The target is a bHLH domain-containing protein from flowering plants (Mesangiospermae), and the sequence used here may represent just one domain of it.

Target sequence: MMESGPINQPKPQKQMWCEKKQGAVHEEIKRMNRLPANSAYGTHRLKVLNKILQLISVQRTVSQEQELELLFAGLSL

The site is largely helical, with a few loop residues, and the minibinder lays two helices across it.

Starting binder sequence: SAKARMLRLLHRQQGINDEDYRSAKDLAAEIEASGGSKEIVAILKEIIKNLEAWAKKLDEMVAKVEAAQ

Predicted structure:
């Protein structure tokens, strides 16, 4: 008989938040991919979304935290 | 200073928002003029409305930061 035990700890709250936000960003990228390829709007928006993914994945300064909050607010994420 | 740093962040966000707004309006107009997808135009019009609302919020935030000590 083979048992599958639970992972020994739940994910940290910050890691759960990052995964939720990364998911939201990826859904927005899918939405942008429905737009005509290579449009000025789509290209610029995708660059902003990629910057958000980079900021999510690193340890941030106070200024970078403020920037990330404003970027999310502007995207309604 | 903290005030100066916040104004720089907010002005950067205004620049991003302005570029998005102008390019989204141009794209929607181009698609409408060419008889393109109404679904895509509707998506862009929703985005444009949200960009207008965010622009107003950013203006308010700048004014509040400029008035603060």

On the target, one end of the site is formed by Glu28, Arg31, Met32 and Arg34, followed by a loop carrying Leu35, Pro36 and Ser39. Then come Ala40, Tyr41, His44 and Arg45, and at the other end a stretch from Ser63 to Ser76 that includes Gln66, Glu67, Leu70 and Leu71. Every structure and every binding outcome described here comes from computation, not measurement. Each mutant is made from the running best and compared with it, beginning with the starting design.

The first mutant is I47Y, in the binder's second helix, where Ile47 rests against the target's Arg31 and Tyr41. It is a poorer predicted binder and is set aside. The new tyrosine stays on target Tyr41 and hydrogen-bonds to Glu28, but gives up Arg31. Although some contacts form elsewhere, the binder's Leu27 and Ile31 come away from target Pro36, and its Ile40 from target Arg34. The ring probably costs more in nearby packing than its hydrogen bond repays.

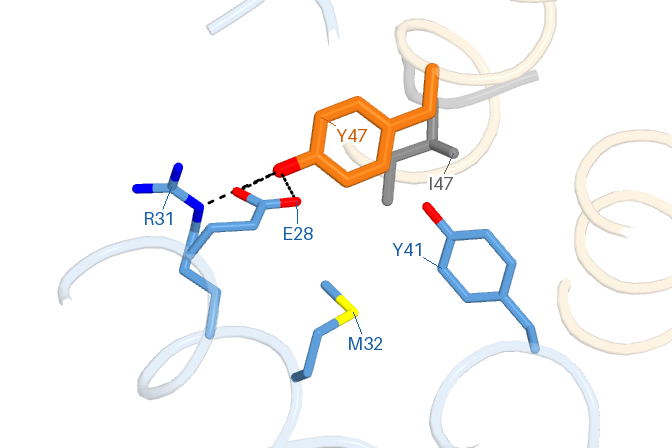
The I47Y substitution, with the old side chain in gray, the new one in orange, and target residues Glu28, Arg31, Met32 and Tyr41 in blue. The close-ups each come from a single predicted structure, whose polar contacts are dashed; some don't hold up in repeat predictions, and the text doesn't count them.

L27S changes a first-helix leucine that lies against Pro36 and Ser39 of the target's loop. The result is a poorer predicted binder. Serine only grazes target Ser39 and Tyr41, and the binder's Ile16 and Ile47 lose touch with target His44 and Arg31, respectively. A small polar side chain presumably cannot cover the loop as leucine does.

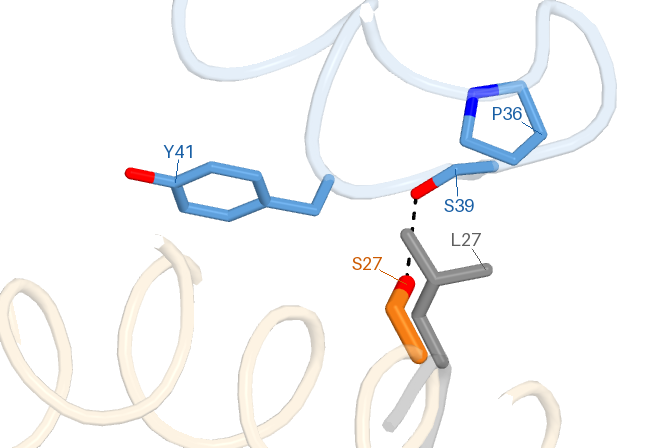
L27S, shown with Pro36, Ser39 and Tyr41 of the target.

Earlier in the same helix, Q13Y replaces a glutamine that lies across the target's Leu70 and Leu71. This mutant is a far poorer predicted binder. Tyrosine keeps both leucine contacts and adds packing and a hydrogen bond with target Glu67, so the local picture does not explain the drop. Farther off, the binder's Glu19, Ser23 and Ile47 each lose a contact, which may mean that the ring disturbs the seating of the whole binder.

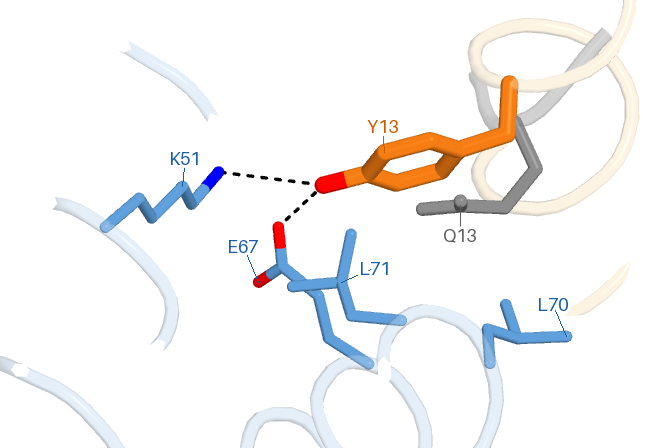
Q13Y among target residues Lys51, Glu67, Leu70 and Leu71.

M6R puts an arginine near the start of the first helix, where the binder's methionine leans on target Gln66. It makes a much poorer predicted binder. The complex can no longer be modelled with confidence, so there are no new contacts to interpret. A charged group may be ill suited to the packing that methionine provides, but that is a guess.

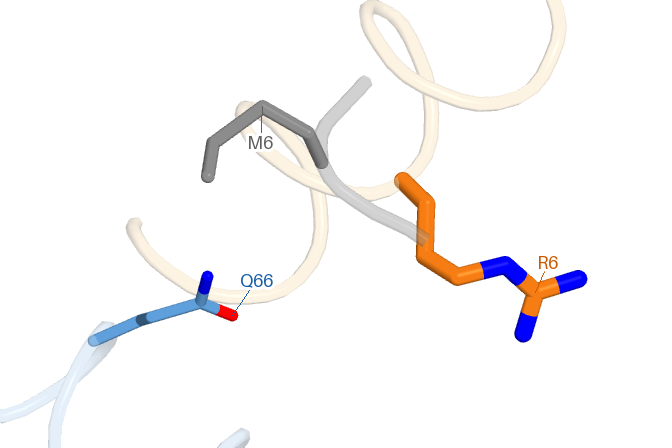
M6R beside target Gln66, with the mutant laid onto the earlier design's pose.

The binder's Asp20, midway along the first helix, touches target Tyr41, hydrogen-bonds to His44 and forms a salt bridge with Arg45. D20N keeps its size and removes its charge. The mutant is a far poorer predicted binder. The binder shifts on the target, asparagine merely brushes Tyr41, and other contacts go too, including the salt bridge from binder Arg12 to target Glu67. The aspartate's polar interactions seem to help fix the pose, at least in the starting design.

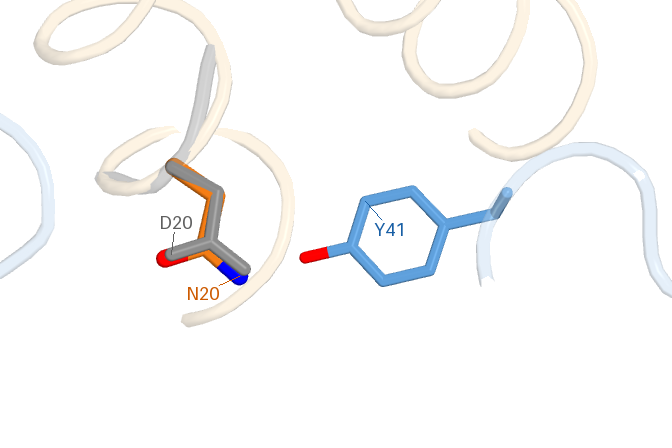
D20N next to target Tyr41, with the old binder laid onto the new pose.

In the second helix, L44W exchanges a leucine that sits against the target's Leu35 and Tyr41. Here the outcome is a much poorer predicted binder, with no reliable placement on the target. The likeliest reading is that a rigid indole is too large for the space that leucine fills.

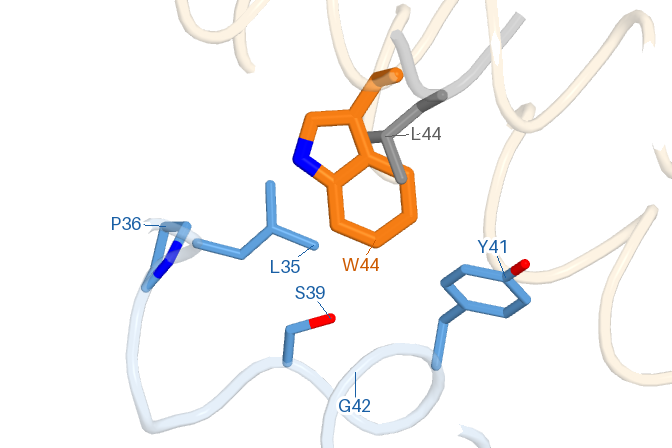
L44W with the target's Leu35, Pro36, Ser39, Tyr41 and Gly42.

One residue earlier, I43M alters an isoleucine that only skims the target's Arg31, Arg34 and Leu35. This is a far better predicted binder, and it becomes the running best. Methionine settles against target Arg31 and Leu35. The binder's Leu27 trades target Pro36 for Leu35, and its Asp20 adds packing on target Arg45, while the salt bridge from binder Glu39 to target Arg34 opens. A longer, unbranched side chain probably reaches nonpolar surface that isoleucine falls short of, and methionine is also generally more comfortable in a helix.

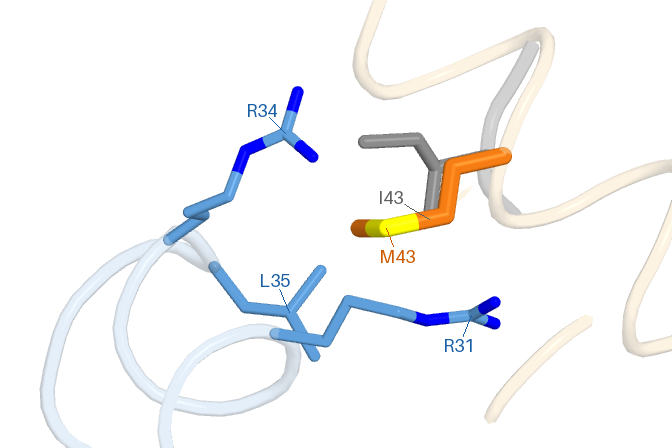
I43M facing target residues Arg31, Arg34 and Leu35.

With Met43 carried forward, A24V enlarges a first-helix alanine that touches target Tyr41. The mutant is about as good a predicted binder as the running best, and alanine stays. Valine keeps the tyrosine contact and binder Leu27 picks up target Pro36 and Tyr41, but binder Met43 slips off target Leu35. The gains and losses appear to cancel.

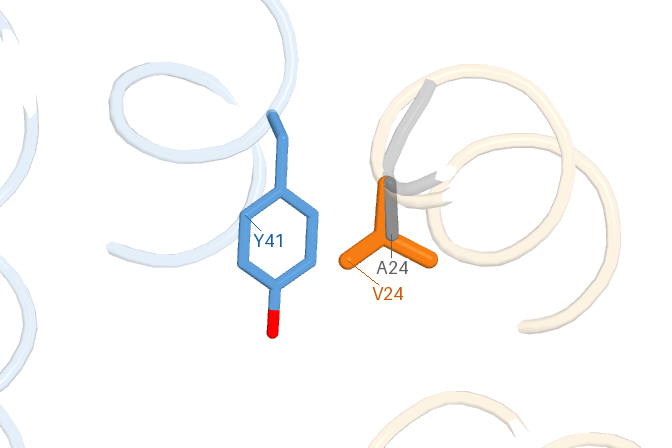
A24V alongside the target's Tyr41.

L10I swaps a first-helix leucine, which rests on target Leu70, for its isomer. Predicted binding is essentially unchanged, and the substitution is not kept. Isoleucine makes no consistent contact with the target, while binder Glu19 gains a hydrogen bond to target His44 and binder Glu39 pairs again with target Arg34. Either the leucine's contact matters little or these changes make up for it.

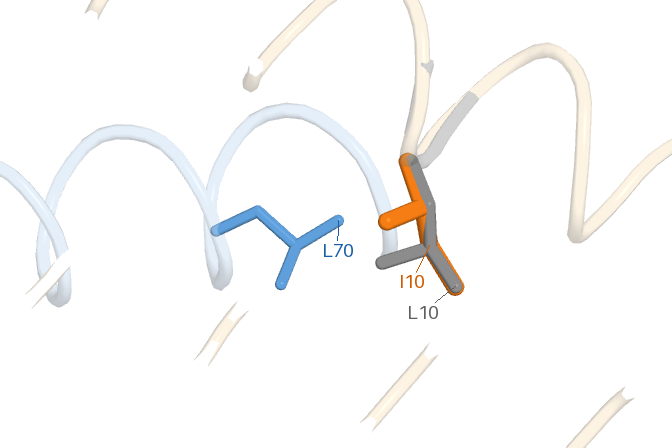
L10I and the target's Leu70.

L44M returns to the binder leucine that lies against target Leu35 and Tyr41. It gives a comparable predicted binder, so Leu44 remains. Methionine holds both contacts, and the binder's Glu19 and Leu27 add some of their own without evident benefit. Taken with the tryptophan mutant, this suggests a space suited to a medium-sized hydrophobic side chain, with some latitude in shape.

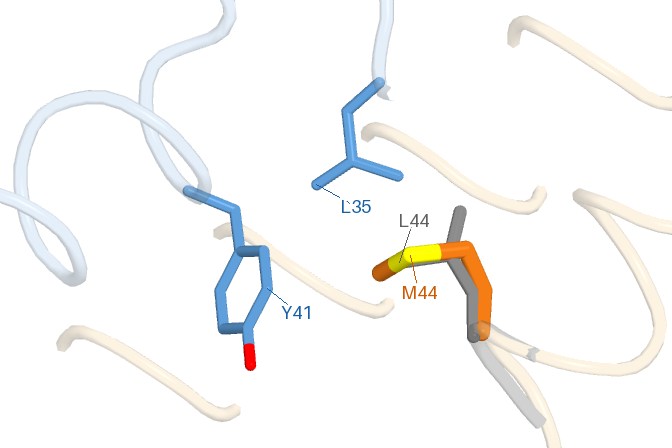
L44M, drawn with target Leu35 and Tyr41.

Toward the end of the first helix, I31M replaces an isoleucine in contact with target Pro36. The mutant is neither a better nor a poorer predicted binder and is not adopted. Methionine meets the same proline and finds no other partner, so extra reach apparently has little to offer at this edge of the site.

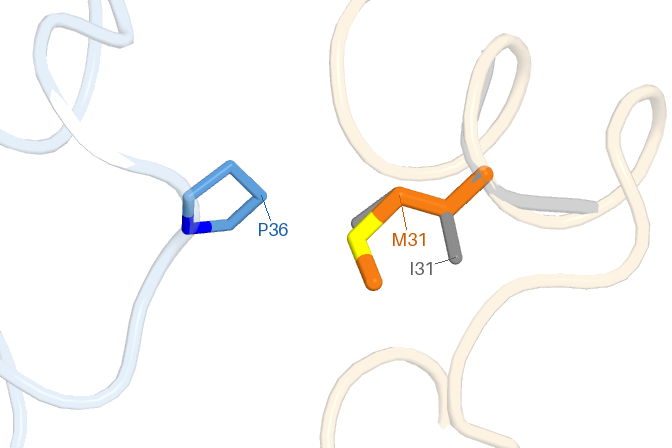
I31M near Pro36 of the target.

A24F places an aromatic ring where the binder's alanine meets target Tyr41. It is a far poorer predicted binder, and the modelling settles on no trustworthy arrangement of the two chains. Since alanine and valine both fit, the helix probably passes too close to the target here to admit phenylalanine.

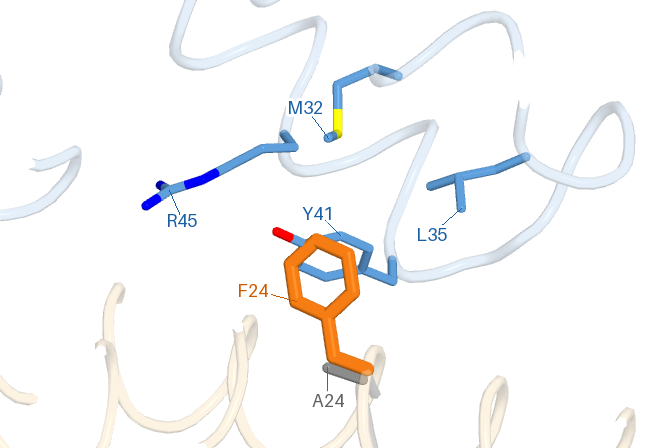
A24F laid onto the earlier design's pose, with target Met32, Leu35, Tyr41 and Arg45.

I47D introduces a negative charge into the second helix, at an isoleucine whose only firm contact in the running best is target Tyr41. The mutant is a better predicted binder and takes over as the running best. Aspartate still lies against target Tyr41, now hydrogen-bonds to it as well, and forms a salt bridge with target Arg31. The binder's Leu27 also gains contact with that tyrosine. Target Glu28 brings a like charge close by, but the new pairings seem to outweigh any repulsion. A short carboxylate apparently suits this polar spot better than either isoleucine or the bulky tyrosine.

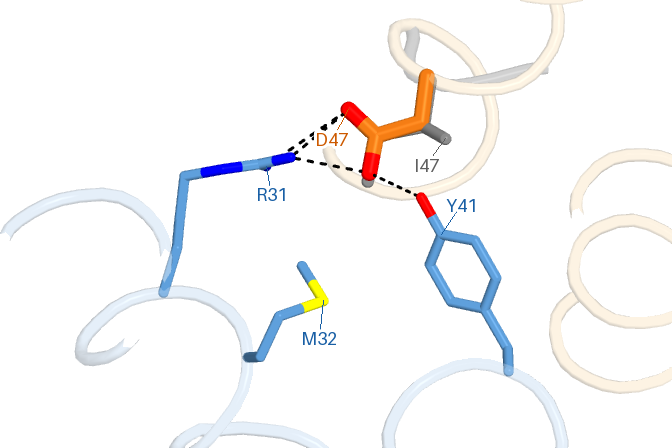
I47D with Arg31, Met32 and Tyr41 of the target.

On the binder carrying both Met43 and Asp47, E39D shortens a second-helix glutamate that, in this design, forms a salt bridge with target Arg34. The two are much the same as predicted binders, and glutamate is retained. Aspartate scarcely reaches the arginine, while binder Arg12 gains a salt bridge with target Glu67. The lost pair may be worth little, as is common at the rim of an interface, or the gained one may offset it.

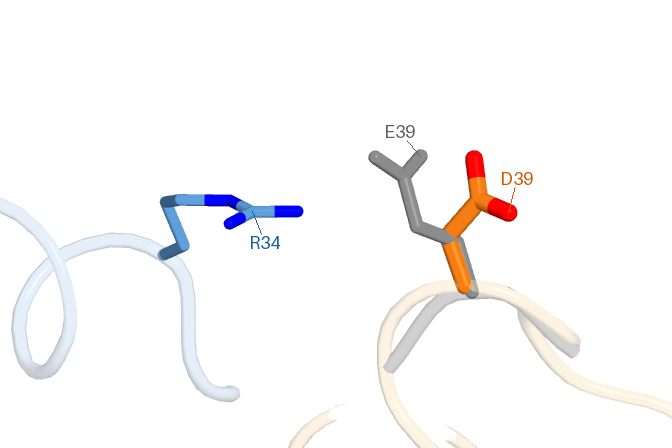
E39D opposite the target's Arg34.

E19K reverses the charge of a first-helix residue that lies along target His44. Predicted binding holds about level, and the running best stands. Lysine touches the same histidine and the other contacts are unaltered, suggesting that this interaction uses the aliphatic stem of the side chain more than its charged tip.

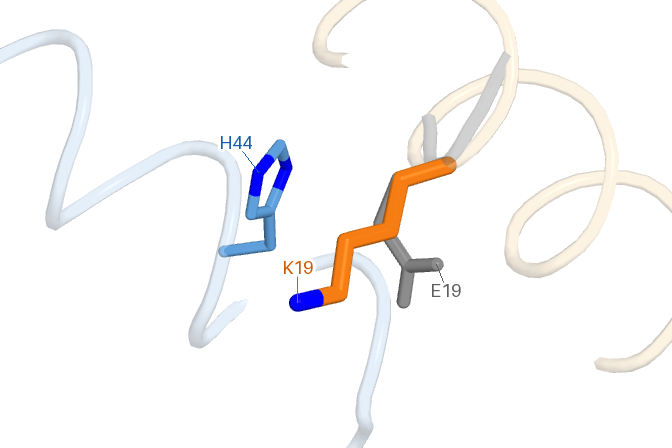
E19K beside His44 of the target.

D20T puts threonine in place of the binder aspartate that engages target Tyr41, His44 and Arg45. It is a roughly equivalent predicted binder and is not carried forward. Threonine stays against the tyrosine but makes neither the hydrogen bond nor the salt bridge, and binder Leu27 loses target Leu35. The charge therefore looks dispensable here, despite the outcome of D20N. Threonine may preserve packing that asparagine does not, or the binder's Met43 and Asp47 may now hold the pose. Because the two substitutions are made in different backgrounds, these explanations cannot be separated.

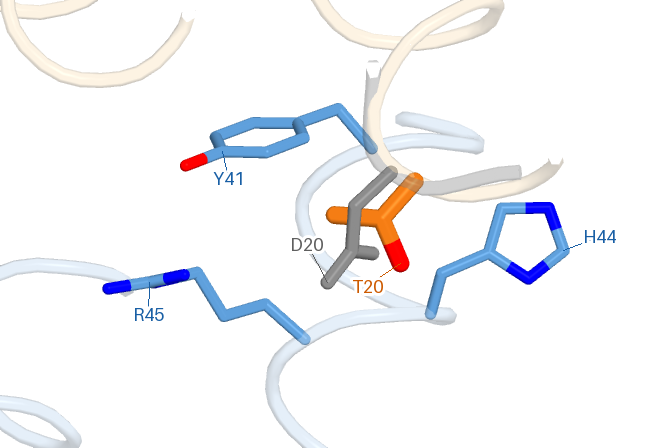
D20T with target residues Tyr41, His44 and Arg45.

The best design overall carries I43M and I47D. It is a far better predicted binder than the start, and its interface is modelled with confidence.

Final binder sequence: SAKARMLRLLHRQQGINDEDYRSAKDLAAEIEASGGSKEIVAMLKEDIKNLEAWAKKLDEMVAKVEAAQ

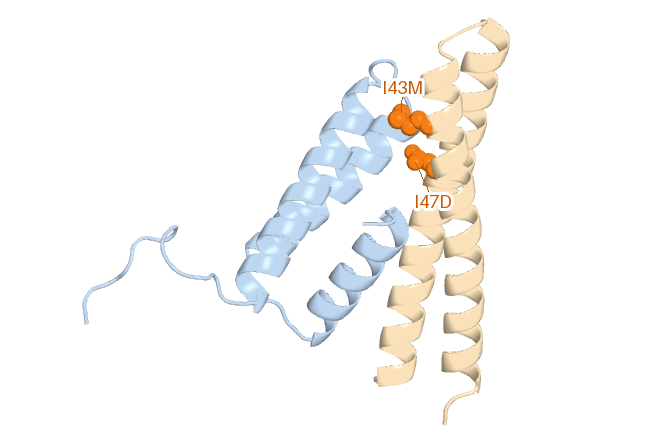
The whole final complex, with the target in pale blue, the binder in pale orange, and the side chains that differ from the start as orange spheres.

The predictions favor a binder that fits closely around the target's Tyr41 and the neighboring Arg31 and Leu35. On the binder's second helix, that means a long, flexible hydrophobic residue such as methionine at position 43, leucine or methionine at 44, and aspartate at 47 to engage both the arginine and the tyrosine. On its first helix, they favor a small residue at 24, leucine over serine at 27, and a side chain at 20 that stays against target Tyr41: aspartate, or threonine at least when Met43 and Asp47 are present. At the other end of the site, the binder's Met6 and Gln13 are best kept, though only one alternative to each is tested. Its Trp54 covers target Leu70, Ala73 and Gly74 but is never varied, so its contribution is unknown.

Binder positions 10, 19, 31 and 39 accept the substitutions tried with little predicted effect. The changes to avoid, by these predictions, are large aromatic rings at binder positions 13, 24, 44 and 47, arginine at 6, serine at 27 and, at least in the starting design, asparagine at 20.